Sequence changes in a nanobody directed at the bacteriophage lambda side tail fibre

The starting design is a 119-residue nanobody (VHH) that sits across loops and neighbouring strands of side tail fibre repeat 2 of bacteriophage lambda Stf, using all three complementarity-determining regions (CDRs). All structures are predictions, and the effects on binding are computed from them rather than measured.

Target sequence: MATTVYKVLAQTGSSGSTGNGSATLTAVTNTNLYTVPSATSAILSTIIICNQASAAATYRIAIRPAGAAVATQHWIVYGATVAASDSTALTLGITLATTDVVTVYASAATMSFSLYGTELS

Starting binder sequence: EVQLVESGGGVVQPGGSLRLSCAASGSLADMDALYWYRQAAGIERELIATINDEGETYYVDSVKGRFTISRDNSENTMYLQMNSLRAEDTGLYYCAAYRLVGRDNLKYWGQGTLVTVSS

Predicted complex (target, then binder):
């Protein structure tokens, strides 16, 4: 019998993180945001990127099947800008298998990432 | 397994300069990012500077323009050049290294070196 859970899958910022496999965000550092739990599939519906600084900053997002080492084909965003004190949302339908990893990068420690979606197990 | 050892801390007058070194037992070239943190008495440890494997850097506003992070992979050492030091820069300074291996976020810490800025 399949189980479906709609929730905040992960969040990360400079003061902490939540979500399976997530790490606290450090600027200019590839940081794991979310790892799909074992025996689970996930649908990523929305990623929100917020820039809390008074200067513009950039971000990157990679989808890494089974946590494969970061490679050029994994990047779905590479250097997009969020204006000062602003946010952007990516409305997605990305489907992931068990152990797949969402990895993020921010040019400034003032950025945060929030990931929303559904887990099916 | 990577061990990190800081050196170069000491007592300096306001407006002075210090250069901190962080020597590694393992390869720094294999790290995705290198960091300097500082911790003043009674305050949580704070990140102050980052350099990644592509040479991109980040500084918190309180040190930007005064501190410079750098690395020398051939000497397996990273540095923090601290100029125009102020009393509020006093604290323990830690180096750290980060490596992303698959799903694992591996972080290695040094023991800290004390910097005192006093007249």
């Amino acid at each position: 019998m399949a189980t479906t859970v709609y929730k905040v899958l992960a969040q990360t910022g400079s003061s902490g993180s939540t979500g399976n496999g997530s790490a606290t965000l450090t600027a200019v550092t590839n940081t794991n945001l979310y790892t799909v739990p074992s025996a689970t599939s996930a649908i990523l519906s929305t990623i929100i990127i917020c820039n809390q600084a008074s200067a513009a900053a950039t971000y990157r997002i990679a989808i890494r099947p089974a946590g494969a080492a970061v490679a050029t084909q994994h990047w779905i965003v590479y250097g997009a800008t969020v204006a000062a004190s602003d946010s952007t949302a990516l409305t997605l339908g990305i489907t992931l298998a068990t152990t797949d990893v969402v990895t993020v990068y921010a040019s400034a420690a003032t950025m945060s990432f929030s990931l929303y979606g559904t887990e099916l197990s | 397994e990577v061990q990190l050892v800081e050196s170069g801390g000491g007592v300096v007058q306001p407006g002075g300069s210090l250069r901190l070194s962080c020597a590694a037992s393992g390869s720094l070239a294999d790290m995705d990012a290198l960091y300097w943190y500082r911790q003043a008495a009674g305050i949580e440890r704070e990140l102050i500077a980052t350099i990644n494997d592509e040479g991109e850097t980040y500084y918190v506003d309180s040190v930007k323009g005064r501190f410079t992070i750098s690395r020398d992979n051939s000497e397996n050492t990273m540095y923090l050049q601290m100029n125009s030091l102020r009393a509020e820069d006093t604290g323990l300074y830690y180096c750290a290294a980060y490596r992303l291996v698959g799903r694992d976020n591996l972080k290695y810490w040094g023991q800290g070196t004390l910097v005192t800025v006093s007249s």

Numbering is sequential along each chain, not by an antibody scheme. In CDR1, A33 rests against target T29, while Y35 lies on target T26 and hydrogen bonds to T29. In CDR2, T50, E56 and Y58 gather around target V28, whose backbone hydrogen bonds with binder N52. Binder E54 and E56 form salt bridges with target R60. In CDR3, Y98 and L100 meet target N30, the backbone of G102 bonds to target R64, R103 lies across target T35, T99 and V101, and N105 touches target A23 and N32. Each trial is compared with the parent sequence, the best design up to that point.

1. L100S, in CDR3, is expected to reduce affinity. Leucine rests against target N30, whereas the shorter serine only grazes target N32 and R64. Binder Y98 and R103 each lose a hydrogen bond, and new bonds from binder N105 to target G21 and N32 apparently do not compensate.

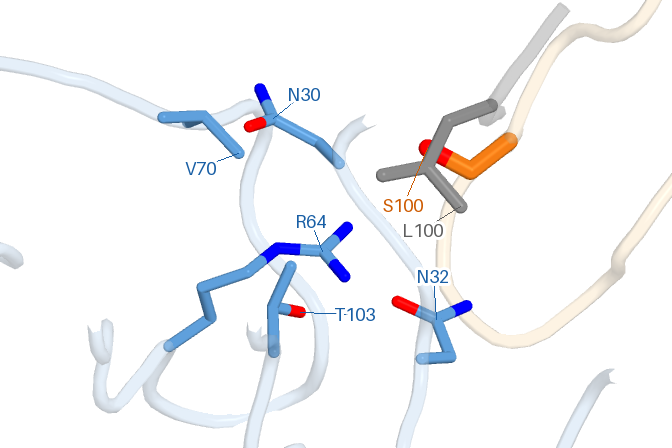
L100S near target N30, N32 and R64, with the old side chain in gray, the new one in orange and target residues in blue. Here and below, any dashes link polar atoms that lie close in one sampled model; the discussion ignores those that don't recur across predictions.

2. L100H is predicted to weaken binding greatly. Histidine lies against target N32 and hydrogen bonds to it and to target R64, but gives up the contact with target N30. Added polar contacts may not repay the cost of stripping water from the groups that make them.

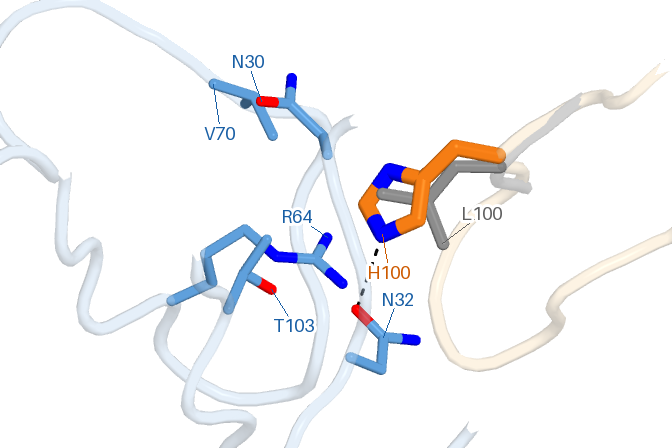
L100H with target N30, N32 and R64.

3. For L100Q, the predicted effect is negative. Glutamine also exchanges the target N30 contact for packing against target N32 and hydrogen bonds to N32 and R64. This suggests that leucine's nonpolar fit is worth more than those bonds.

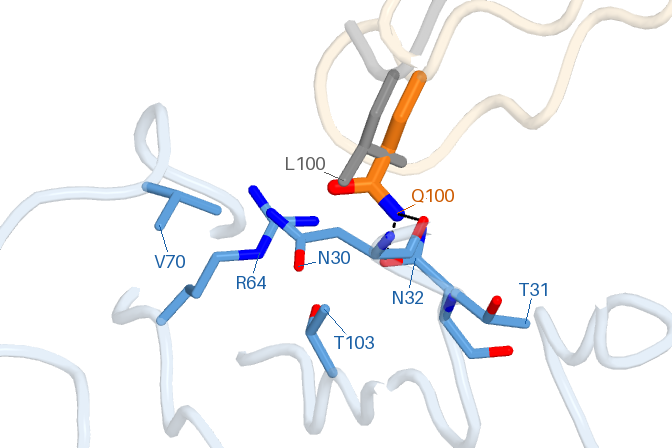
L100Q beside target N30, T31, N32 and R64.

4. N52Y, in CDR2, is expected to reduce affinity sharply. Asparagine hydrogen bonds to the backbone of target V28, while the tyrosine variant cannot be placed reliably on the target. The ring may be too bulky for a position so near the target backbone.

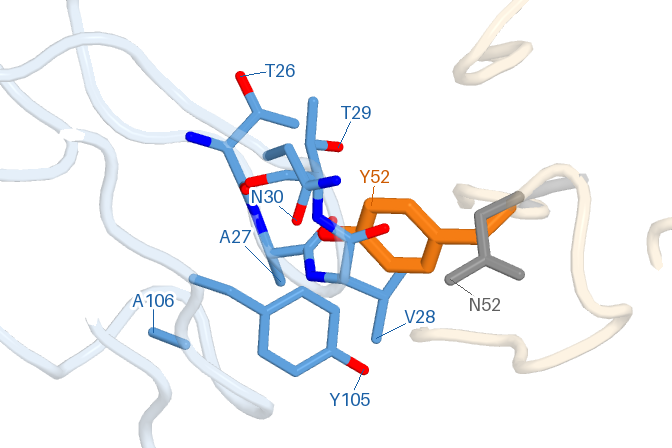
N52Y laid onto the parent's pose, with target V28, T29, N30 and Y105.

5. The G102N variant, altered in CDR3, is expected to be a weaker binder. The backbone hydrogen bond to target R64 survives, but binder L100 loses its contact with target N30. Glycine allows backbone shapes that other residues resist, so a side chain here may disturb the loop.

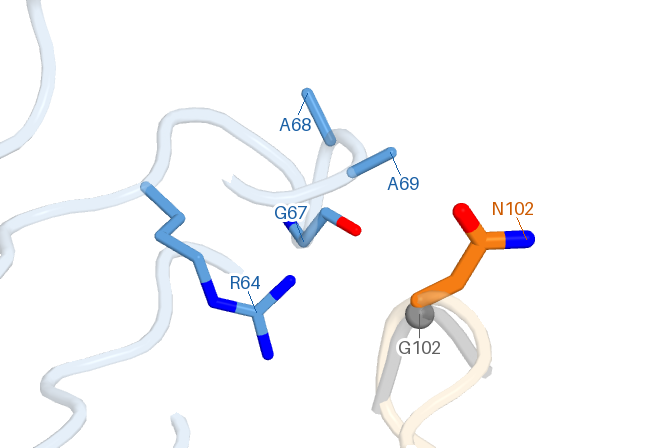
G102N with target R64, G67, A68 and A69.

6. L100T has a strongly negative predicted effect. The leucine that lay against target N30 is gone, and the variant has no dependable placement from which to read contacts. Threonine is shorter, polar and branched close to the backbone, which probably makes it a poor substitute.

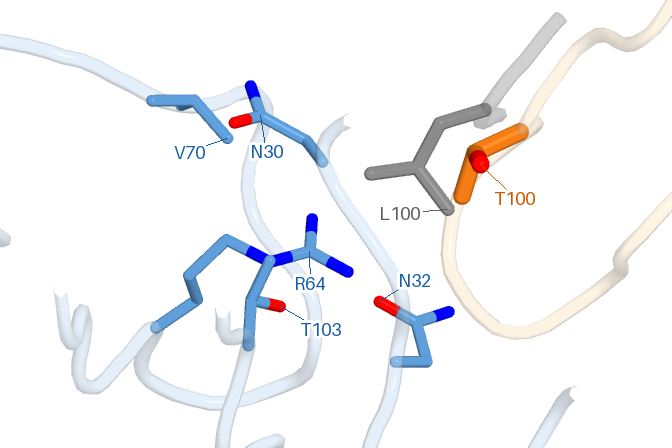
L100T near target N30, N32 and R64.

7. G102Y is predicted to weaken binding. Tyrosine keeps the backbone bond to target R64 and adds contact with target G67 and A68, so the contacts alone do not explain the loss. Together with G102N, it suggests that the loop prefers glycine here.

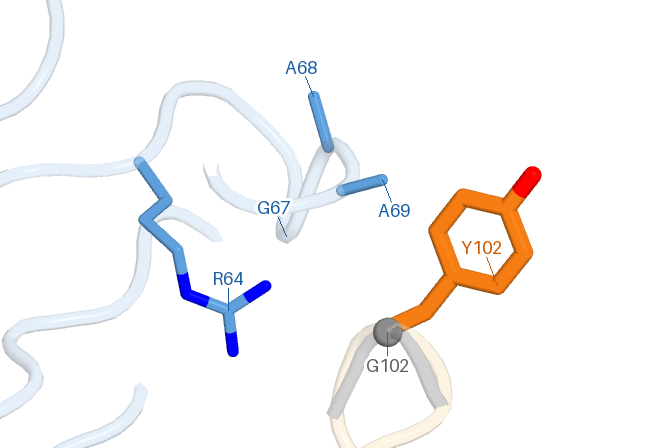
G102Y beside target R64, G67, A68 and A69.

8. L100F is expected to reduce affinity. Phenylalanine retains target N30 and also reaches target N32, R64, V70 and T103. Binder R103 gains a hydrogen bond to target T99, but binder N105 loses its packing against target A23 and N32. The ring may unsettle its neighbours, implying that shape matters here as well as hydrophobicity.

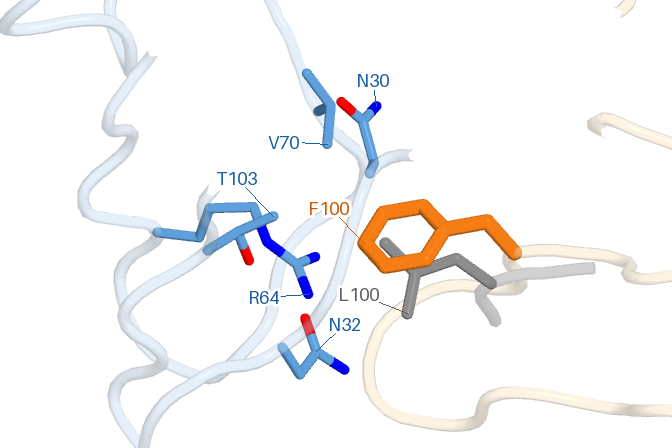
L100F among target N30, N32, R64, V70 and T103.

9. Y35N, in CDR1, leaves predicted affinity about the same and is not kept. Asparagine loses the hydrogen bond to target T29 and only brushes target T26. Binder T50 now contacts that threonine, which may offset the loss of the ring.

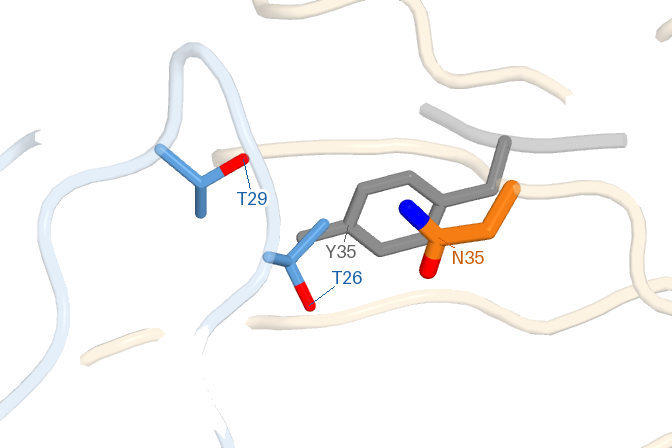
Y35N with target T26 and T29.

10. The predicted effect of N52G is neutral, and the parent sequence stands. The bond to the target V28 backbone disappears, as does the packing of binder N105 against target N32. Meanwhile, binder E54 bonds to target Y78 and binder E56 settles against target Y105. The asparagine's bond therefore appears replaceable when the substitute is small.

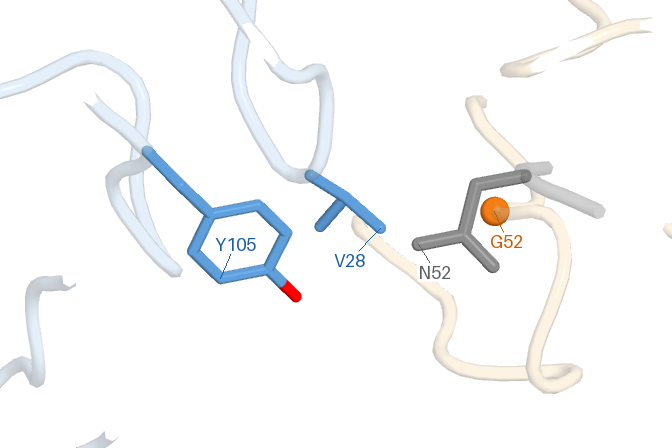
N52G with target V28 and Y105.

11. L100E is expected to give a much weaker binder. Glutamate forms a salt bridge with target R64, but the target N30 contact is lost, along with the backbone bond from binder R103 to target N32. Even a complementary charge seems unable to replace leucine's fit.

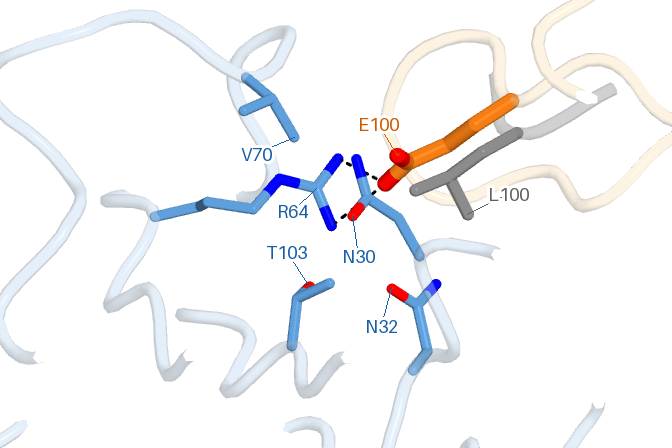
L100E beside target N30, N32 and R64.

12. R103T, in CDR3, is predicted to leave binding essentially unchanged and is not adopted. Threonine still touches target T35 and V101 but gives up target T99 and the backbone bond to target N32. Binder N105 gains a bond to the target G21 backbone. Arginine's length and charge appear dispensable.

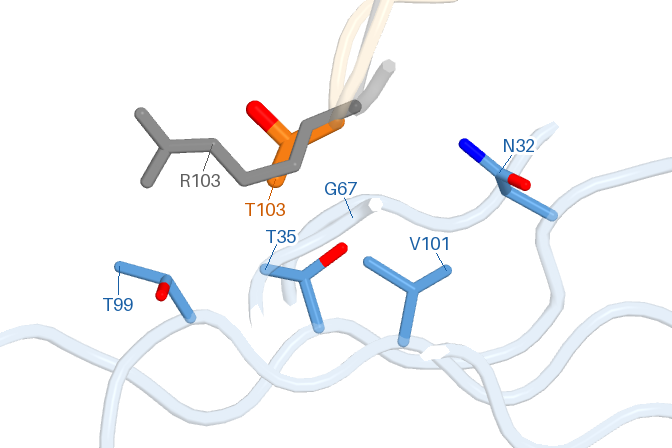
R103T with target N32, T35, T99 and V101.

13. D104S, also in CDR3, has no appreciable predicted effect and is not carried forward. Both aspartate and serine make only glancing contact with target N32, consistent with a position that contributes little.

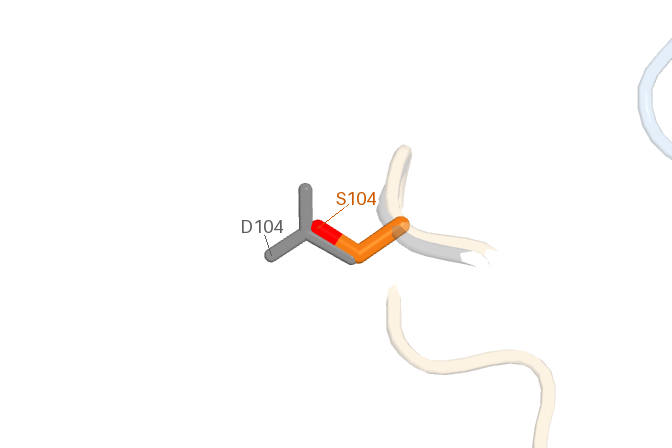
D104S, with no target residue close enough to be drawn.

14. N52Q is predicted to weaken binding substantially. Glutamine preserves the amide that asparagine uses to bond to the target V28 backbone, yet no reliable binding arrangement emerges. Since glycine is tolerated, the extra length is a likelier cause than the loss of that bond.

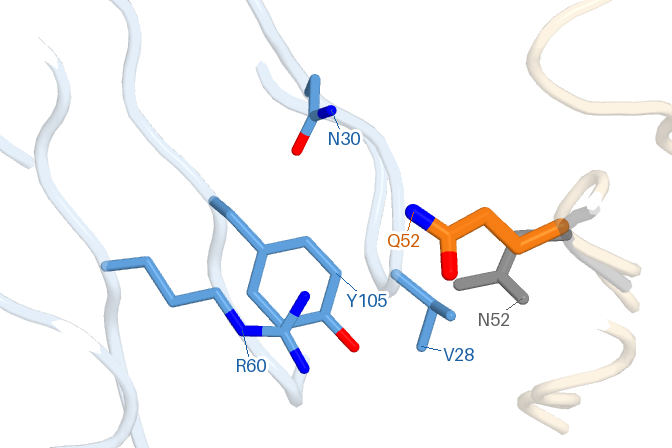
N52Q near target V28, N30, R60 and Y105.

15. For N52W, the predicted effect is strongly negative. With tryptophan replacing the asparagine at the target V28 backbone, the binder's position becomes uncertain. This agrees with the tyrosine and glutamine results and points to limited room.

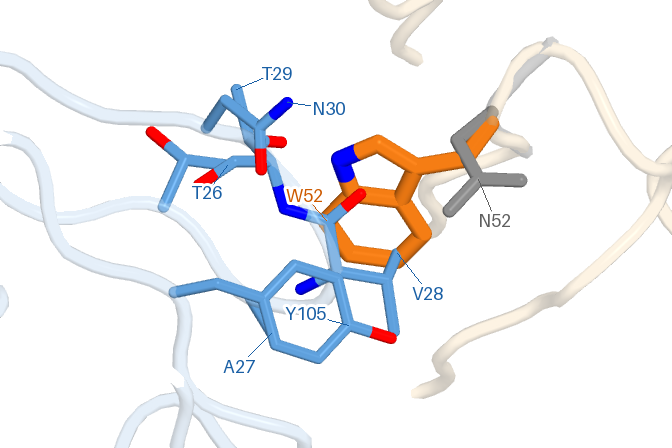
N52W laid onto the parent's pose, with target V28, T29, N30 and Y105.

16. T57Y, in CDR2, is expected to enhance affinity and enters the parent sequence. Like threonine, tyrosine scarcely reaches target V28, but binder framework residue L47 now rests against target T26. The benefit may be indirect, through a small shift in how the binder sits.

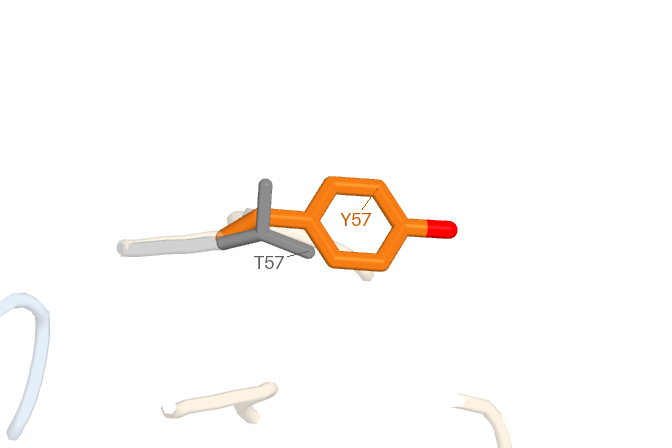
T57Y, with no target residue close enough to be drawn.

17. T50S, in CDR2 of the parent sequence carrying T57Y, is predicted to strengthen binding and is kept. Threonine lies against target V28, whereas serine hydrogen bonds to the backbone of target A27. Binder Y58 also loses contact with target V28. Removing the methyl group may let the hydroxyl approach the backbone, apparently outweighing the lost packing.

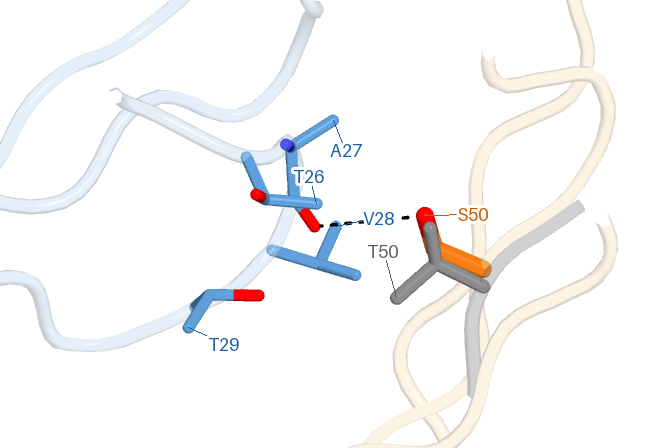
T50S with target T26, A27, V28 and T29.

18. With N105Q added in CDR3, the design is expected to be a stronger binder, and the change is retained. In the parent sequence, asparagine touches target A23 and N32 and bonds to the N32 backbone. Glutamine gives up A23, keeps both N32 interactions and adds a bond to the target G21 backbone. Its extra methylene plausibly lets the amide bridge the two segments.

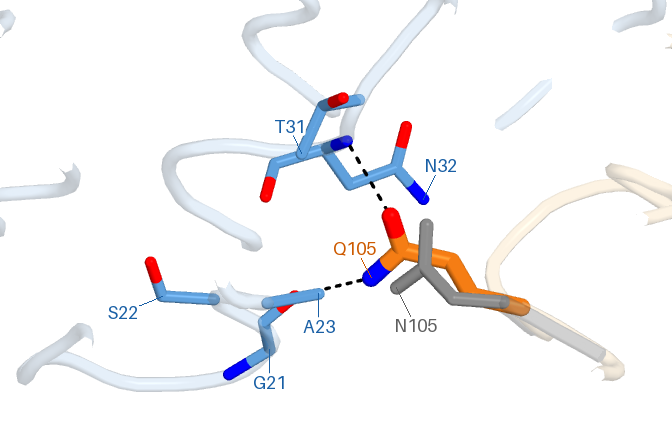
N105Q with target G21, A23 and N32.

The best design combines T50S, T57Y and N105Q and is predicted to bind far more strongly than the starting design. Its interface is modelled with confidence.

Final binder sequence: EVQLVESGGGVVQPGGSLRLSCAASGSLADMDALYWYRQAAGIERELIASINDEGEYYYVDSVKGRFTISRDNSENTMYLQMNSLRAEDTGLYYCAAYRLVGRDQLKYWGQGTLVTVSS

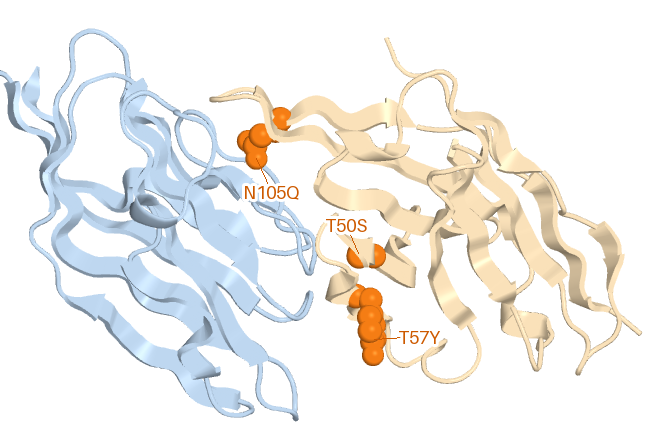
The final complex, with the target in pale blue, the binder in pale orange and the side chains that differ from the start as orange spheres.

The predictions favor a binder that follows the target stretch from T26 to N32 and hydrogen bonds to its exposed backbone with side chains of suitable length. On the binder, that means serine at 50, asparagine at 52, tyrosine at 98 and glutamine at 105, which also reaches target G21. Binder E54 and E56 pair with target R60, and binder Y58 covers target A27, A108 and A109, although these residues, like Y98, are untested. In CDR3, the predictions favor a medium-sized aliphatic leucine at 100 and glycine at 102. Tyrosine at binder 57 appears to help indirectly, while binder positions 35, 103 and 104 tolerate the smaller polar residues tried. The predictions argue against anything larger than asparagine at 52, a side chain at 102, and polar, acidic or aromatic replacements at 100, even where these add contacts.